A binder for this site on a VOC family protein from Actinomycetes faces a mixed chemical problem. It must cover strands, loops and a short helical stretch where nonpolar side chains lie among threonines and glutamates, and any polar group it buries needs a partner to replace water.

Target: MPTSRVQLALNVEDVTAATAFYSTLFGVSPHKQRDGYANFEIEDPPLKLVLIENPGAQESLNHIGVESPTSEDVSAALARFRDVGLTATVAEQDFCCHAVQDKVFVEAPDVPNGWWEFYAVTDDSPANPEGLTTSACEVACNGQDNAEQDGAEQDASAGSVCCG

Starting binder, an 82-residue minibinder: GEFSKKERKEIAEEIEKRGFGGVLNKQKDQNLSKKVLLRLLKIYREVLEKQGFSERSIKFFMKIGANQVKKYLRYQKRKAKQ

Predicted complex (target, then binder):
């Protein structure tokens, strides 16, 4: 049975250069590449490595999470978090990192953005990404404290920079 | 117009179940106005507060919610143009 894997999402200066470096480091090709974005699915150790082009970012770590194989795994995790008194909220069918995901955010100390995300990919290559909702990781990809939600909209260019 | 007390409770329960984005996705074909979307966003904040999130986290999730409202409106505009 497939297992969960840790997600590490990094802010990088140049995603092309970073992709080449991590391909060499782990000895694998990227799983997904988009403008300003790449990810790797590494079997040993189990790791979802996400690279987000974000020059000048104050922190190297964009966000962290756990990717599980199914939405049922995410639902089970949510039930457990609530049973033990953690603060968690749902983002069903969230568009993140060029994929549709069912996820839970868990408030946590001492981590980027103040949360872990626990998610499962339900559609890795959605046909109509423009109408999909945008996750917290899109906000994190655009930097912290940026009040600049100015009108520079990411249009049909698939300019949604995302994570996970 | 405005949401009744019963409707607000039902909306809050849906947000707890699906998240804010999930509620908006279910309403994709309803042509909700900006005014209605902002009222939904206010309910979303109330849900997060009741769930016990810190103000820092709520501020972050409200930025996400605002972006989701913008994307909903952009989607409606593109759909109407086609």
């Amino acid at each position: 049975m497939p297992t969960s894997r840790v997600q590490l999402a990094l802010n990088v200066e140049d995603v092309t250069a970073a992709t080449a470096f991590y391909s060499t480091l782990f000895g694998v090709s990227p799983h997904k590449q988009r403008d300003g974005y790449a990810n790797f699915e590494i079997e040993d150790p189990p790791l979802k490595l996400v690279l987000i082009e974000n020059p000048g970012a104050q922190e190297s770590l964009n966000h962290i999470g756990v990717e599980s194989p199914t939405s049922e795994d995410v639902s089970a995790a949510l039930a457990r978090f609530r049973d033990v008194g953690l603060t968690a909220t749902v983002a069903e069918q969230d568009f993140c990192c060029h994929a549709v995901q069912d996820k839970v955010f868990v408030e946590a100390p001492d981590v980027p953005n103040g949360w872990w995300e626990f998610y499962a990919v339900t559609d890795d290559s959605p046909a109509n990404p423009e109408g999909l909702t945008t996750s917290a990781c899109e906000v994190a990809c655009n930097g912290q404290d940026n009040a600049e939600q100015d009108g520079a909209e990411q249009d049909a260019s698939a300019g949604s920079v995302c994570c996970g | 117009g405005e949401f009744s007390k019963k409707e607000r409770k039902e909306i809050a329960e849906e947000i707890e179940k699906r998240g804010f984005g999930g509620v908006l996705n279910k309403q994709k074909d309803q042509n909700l106005s900006k005014k209605v979307l902002l009222r939904l966003l206010k309910i979303y904040r109330e849900v997060l507060e009741k769930q016990g999130f810190s103000e820092r986290s709520i501020k972050f999730f409200m930025k996400i919610g605002a972006n989701q409202v913008k994307k909903y409106l952009r989607y409606q505009k593109r759909k109407a143009k086609q």

All structures and outcomes here are model predictions, untested by experiment. Each trial mutates the current lead, initially the starting binder, and is compared with it.

## Trial 1: F53K

Q: In which direction does F53K push binding?

A: Sharply downward, the model predicts. The binder's loop residue F53 lies against the target's T87, A88, T89 and E107, while the lysine variant cannot be placed reliably. A flexible, charged chain is probably a poor substitute for that broad ring, even near a glutamate.

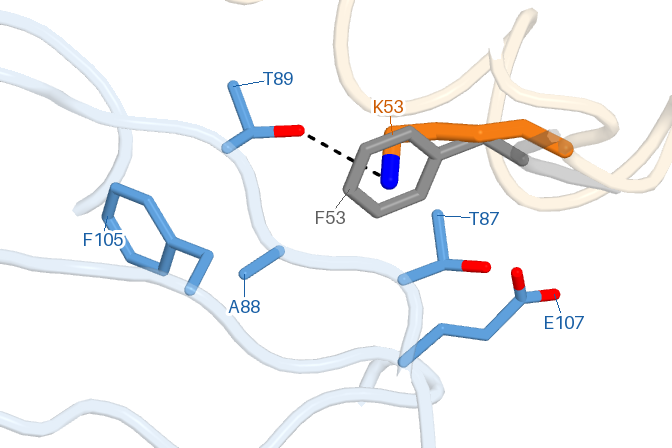
F53K near target T87, T89 and E107, with the old side chain gray, the new one orange and target residues blue. Each close-up shows one of several predicted models, with close polar atoms joined by dashes; the description keeps to bonds found in a majority of the models.

## Trial 2: Q51N

Q: Is the Q51N variant a poorer binder than the current lead, as a colleague thinks?

A: Yes, it is predicted to be poorer. Q51, in the binder's third helix, hydrogen-bonds to target T89. With asparagine, the binding arrangement becomes uncertain. The same amide, one carbon shorter, may fall short of its partner.

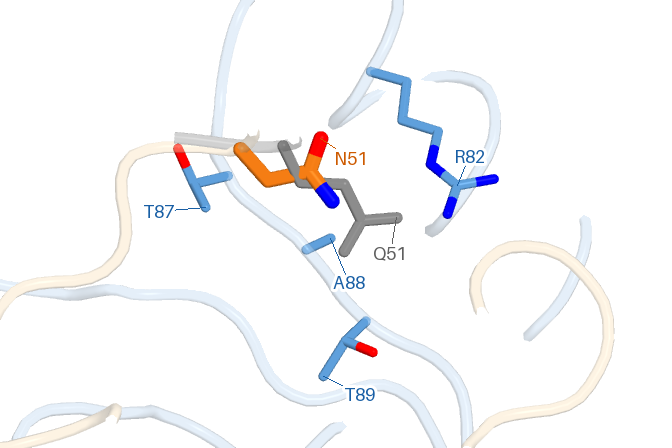
Q51N near target T87, A88 and T89.

## Trial 3: K70N

Q: Does K70N weaken or strengthen binding?

A: Neither; predicted binding holds steady. K70, in the binder's fourth helix, only grazes target E153, and asparagine finds no lasting partner. Elsewhere, Q51 gains a backbone hydrogen bond to target T87, while G19 loses one to target V90. The mutation is not kept.

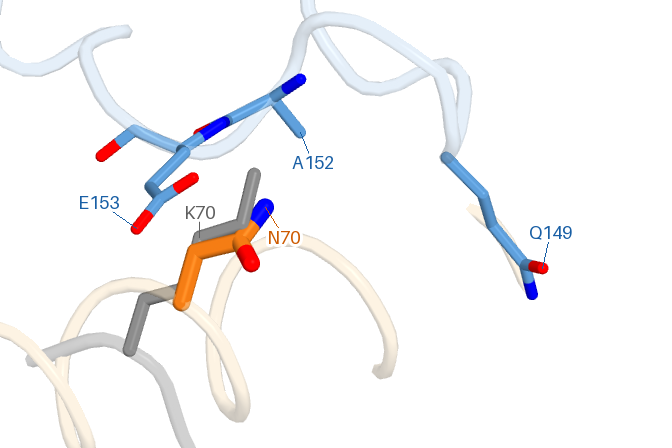
K70N near target Q149, A152 and E153.

## Trial 4: G19M

Q: Would G19M hurt how the binder sticks?

A: Yes, it is predicted to hurt badly. The binder's loop residue G19 pairs backbone to backbone with target V90, and methionine leaves no dependable model of the complex. Trial 3 loses that bond harmlessly, so crowding or the loss of glycine's flexibility is the likelier cause.

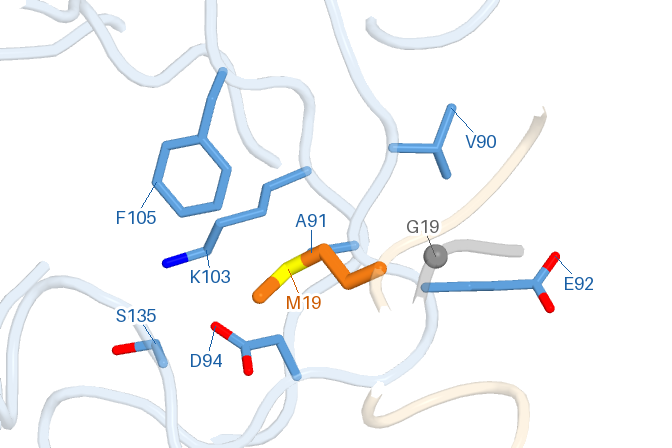
G19M laid onto the earlier design's pose, near target V90, E92 and F105.

## Trial 5: S57L

Q: How does S57L compare with the current lead?

A: It is predicted to outperform it, and becomes the new lead. In the fourth helix, serine's hydrogen bond to target E107 gives way to leucine resting against E107, G114 and W115. The binder shifts, losing the G19 bond and the contacts of F60 with target N113 and F61 with W115. The added nonpolar coverage apparently outweighs these losses.

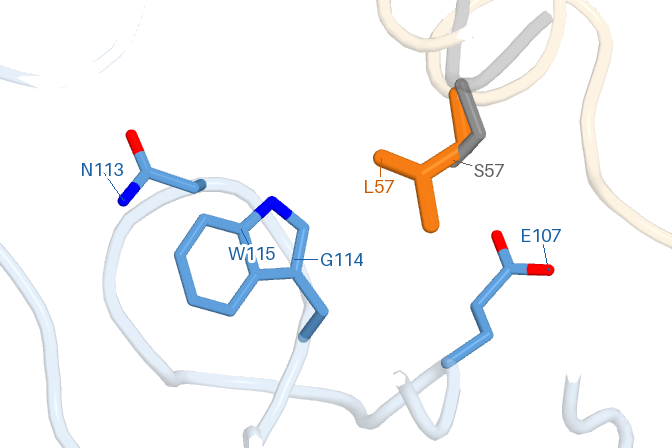
S57L near target E107, G114 and W115.

## Trial 6: G52L

Q: Could you tell me whether G52L is likely to hurt the interaction?

A: Yes, it is expected to. At this binder loop position, both glycine and leucine merely brush target T87 and E107. The binder shifts, however, separating L48 from target T89 and L57 from W115. The loop may need glycine's backbone freedom.

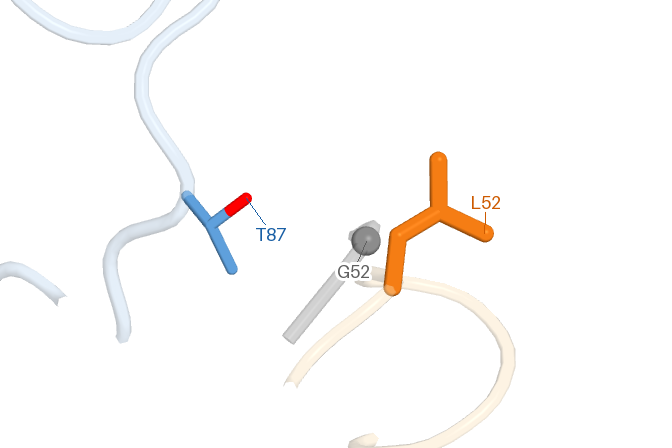
G52L near target T87.

## Trial 7: Q51P, F61P, A66Q, K77Y

Q: Which way do Q51P, F61P, A66Q and K77Y together push binding?

A: Far downward in the prediction, with no trustworthy placement on the target. In the lead, Q51 bonds to target T89 and F61 touches T89 and F105, while A66 and K77 in the fourth helix have no stable contacts. The prolines are plausible culprits, since they replace contacting side chains and disrupt helices, but no mutation is isolated.

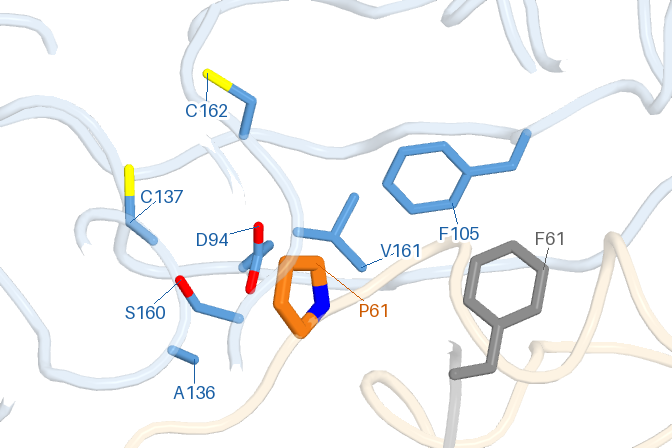
F61P laid onto the earlier design's pose, near target F105 and A136.

## Trial 8: I64V

Q: My colleague thinks the I64V variant binds more poorly than the current lead. Is that true?

A: No, it is predicted to bind much more strongly, and becomes the lead. In the fourth helix, I64 touches target A136, whereas valine touches both A136 and V139. Shedding one carbon may let the helix settle more snugly against this nonpolar patch.

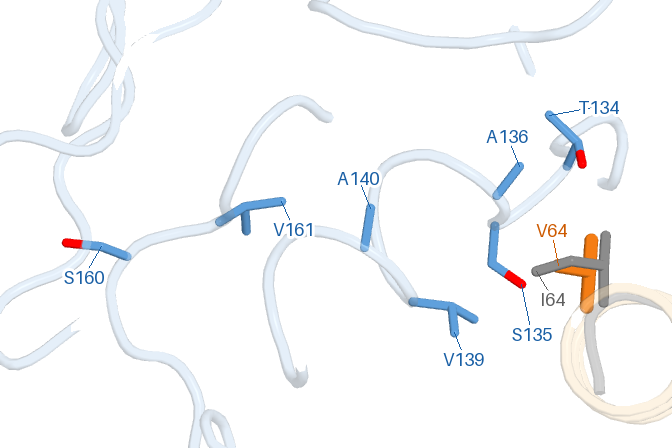
I64V near target A136, V139 and A140.

## Trial 9: R18H

Q: Does R18H strengthen or weaken binding?

A: Neither, by the model's estimate. In the binder's first helix, histidine preserves arginine's backbone pairing and close contact with target E92, but trades the salt bridge for a hydrogen bond. Binder N67 also meets target T134. The salt bridge seems replaceable, and the lead stays unchanged.

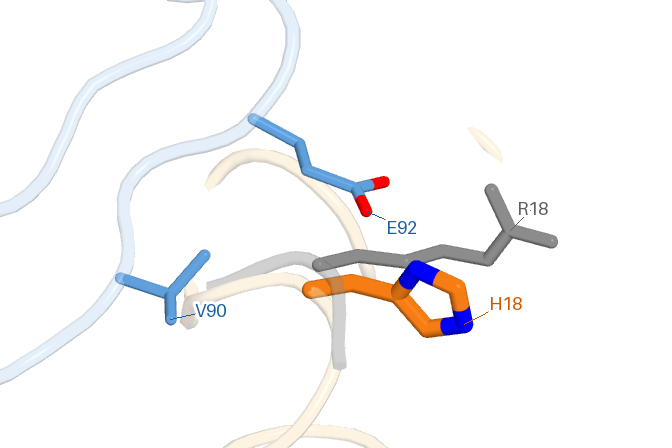
R18H near target V90 and E92.

## Trial 10: E14Q, E16D, R18H, R74K

Q: Would combining E14Q, E16D, R18H and R74K hurt binding?

A: No, the set is predicted to help, and all four are carried forward. In the first helix, E16 only skims target V90, whereas D16 forms a salt bridge with target R82. H18 and N67 repeat their contacts from trial 9. Binder positions 14 and 74 have no lasting contacts before or after. The new charge pair could explain the gain, but E16D is never tried alone.

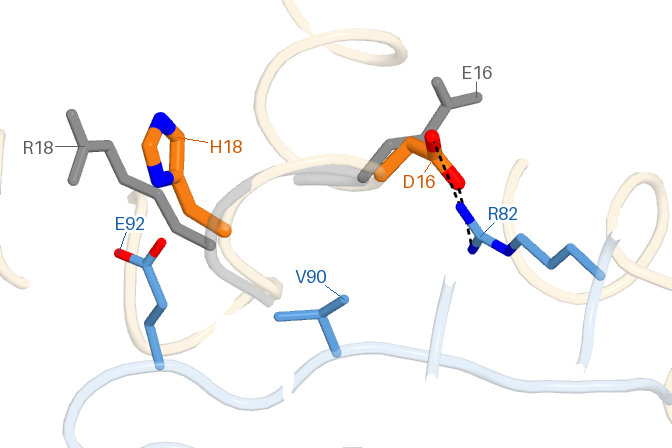
R18H and E16D near target R82, V90 and E92.

## Trial 11: D16E, H18R, F53L, L57S

Q: How do D16E, H18R, F53L and L57S together compare with the current lead?

A: They are predicted to fall far short. Binder position 16 loses its salt bridge to target R82, while 18 regains one to E92. L53 keeps phenylalanine's contacts except target A88, and S57 exchanges leucine's coverage for a hydrogen bond to E107. Trial 5 suggests that losing L57 contributes, though the blame cannot be divided.

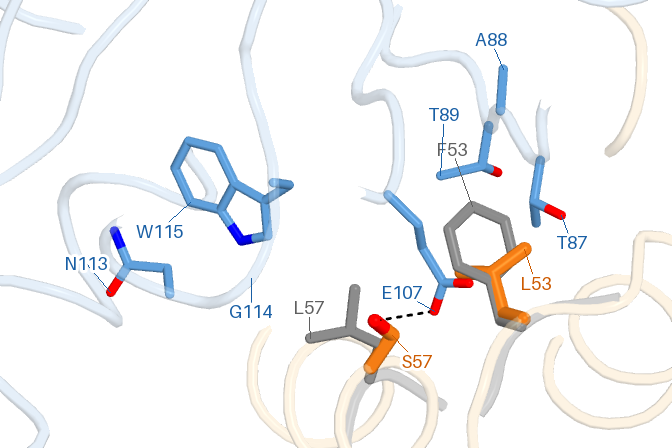
F53L and L57S near target A88, T89, E107 and W115.

## Trial 12: K17L

Q: Could you say whether K17L is likely to hurt the interaction?

A: Probably not; predicted binding is about the same. In the first helix, lysine lightly touches target V90 and E92, and leucine just V90. This position seems too peripheral for the swap to matter, and K17 stays.

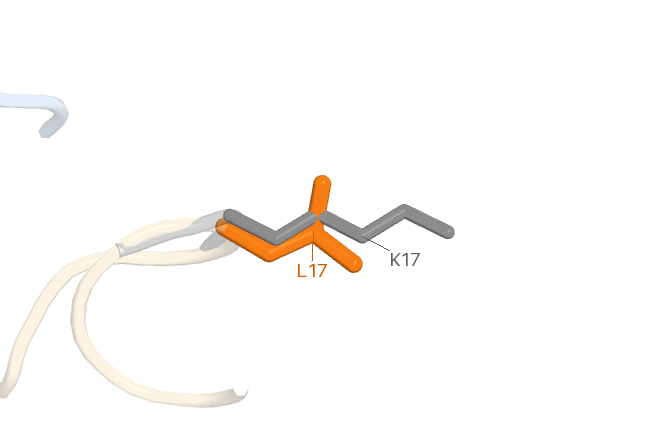
K17L, with no target residue close enough to be drawn.

## Trial 13: L57Q

Q: In which direction does L57Q move binding?

A: Steeply downward, according to the model. Glutamine still touches target E107 and W115 and hydrogen-bonds to the G114 backbone, while binder F61 regains W115. However, binder F53 loses contact with E107, and S54 loses both its hydrogen bonds to it. As leucine also beats serine, this spot appears to favor a nonpolar side chain.

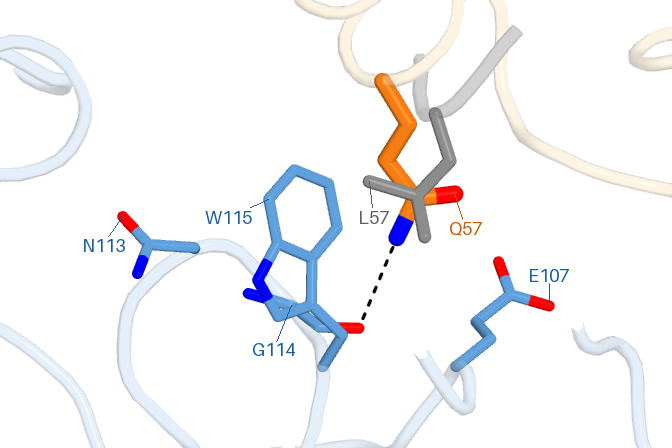
L57Q near target E107, G114 and W115.

## Trial 14: R78Y

Q: Is my colleague right that the R78Y variant binds more poorly than the current lead?

A: No, computed binding is comparable. R78, late in the fourth helix, forms a salt bridge with target E130 in the starting design but hardly reaches it in the lead. Tyrosine makes no persistent contact, so little seems at stake. R78 is retained.

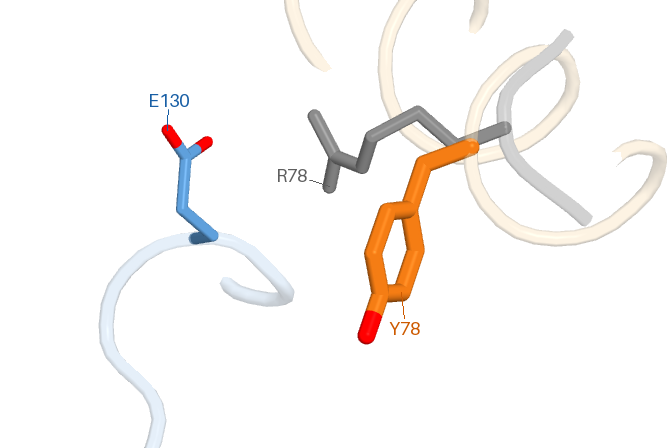
R78Y near target E130.

## Trial 15: Q68P

Q: Does Q68P weaken or strengthen binding?

A: It weakens predicted binding. Proline still touches target T134 but lacks glutamine's hydrogen bond to that residue's backbone. Binder K28, L57 and N67 also lose contact with target L132, W115 and T134, respectively. Proline may distort the fourth helix, spreading the damage.

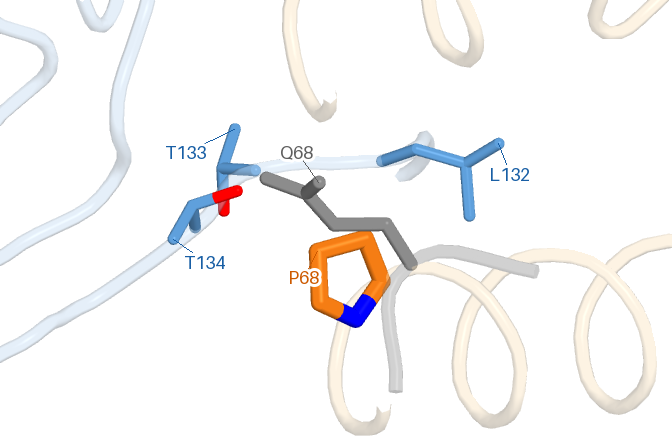
Q68P near target L132, T133 and T134.

## What this target wants

The best design comes from trial 10 and carries E14Q, E16D, R18H, S57L, I64V and R74K. It is predicted to bind far better than the start, with a confidently modelled interface.

Final binder: GEFSKKERKEIAEQIDKHGFGGVLNKQKDQNLSKKVLLRLLKIYREVLEKQGFSERLIKFFMKVGANQVKKYLKYQKRKAKQ

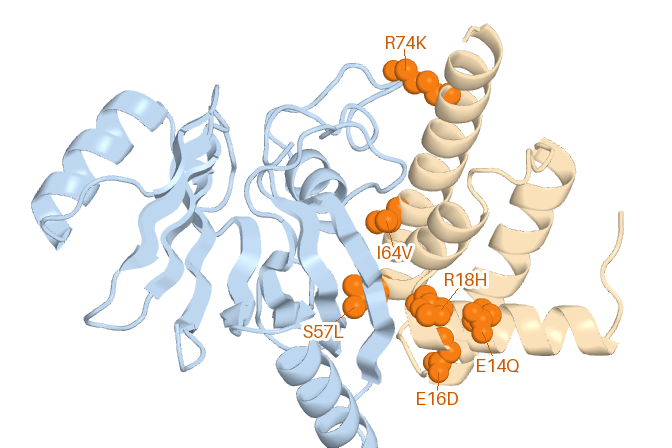
The final complex, with the target pale blue, the binder pale orange and side chains that differ from the start as orange spheres.

The predictions favor a nonpolar core on the binder: phenylalanine at 53 over target T87 to T89, leucine at 57 against W115, and compact valine at 64 against A136 and V139. Binder F60 and F61 extend this core, though neither is varied alone.

Polar links surround it, from binder Q51 to target T89, S54 to E107, Q68 to T134, K71 to E138 and possibly D16 to R82. Either arginine or histidine at 18 suits target E92, and binder positions 17, 70 and 78 tolerate the substitutions tried.

The predictions argue against lysine at 53, polar residues at 57, a shorter amide at 51, bulky replacements for G19 or G52, and proline in the contacting helices.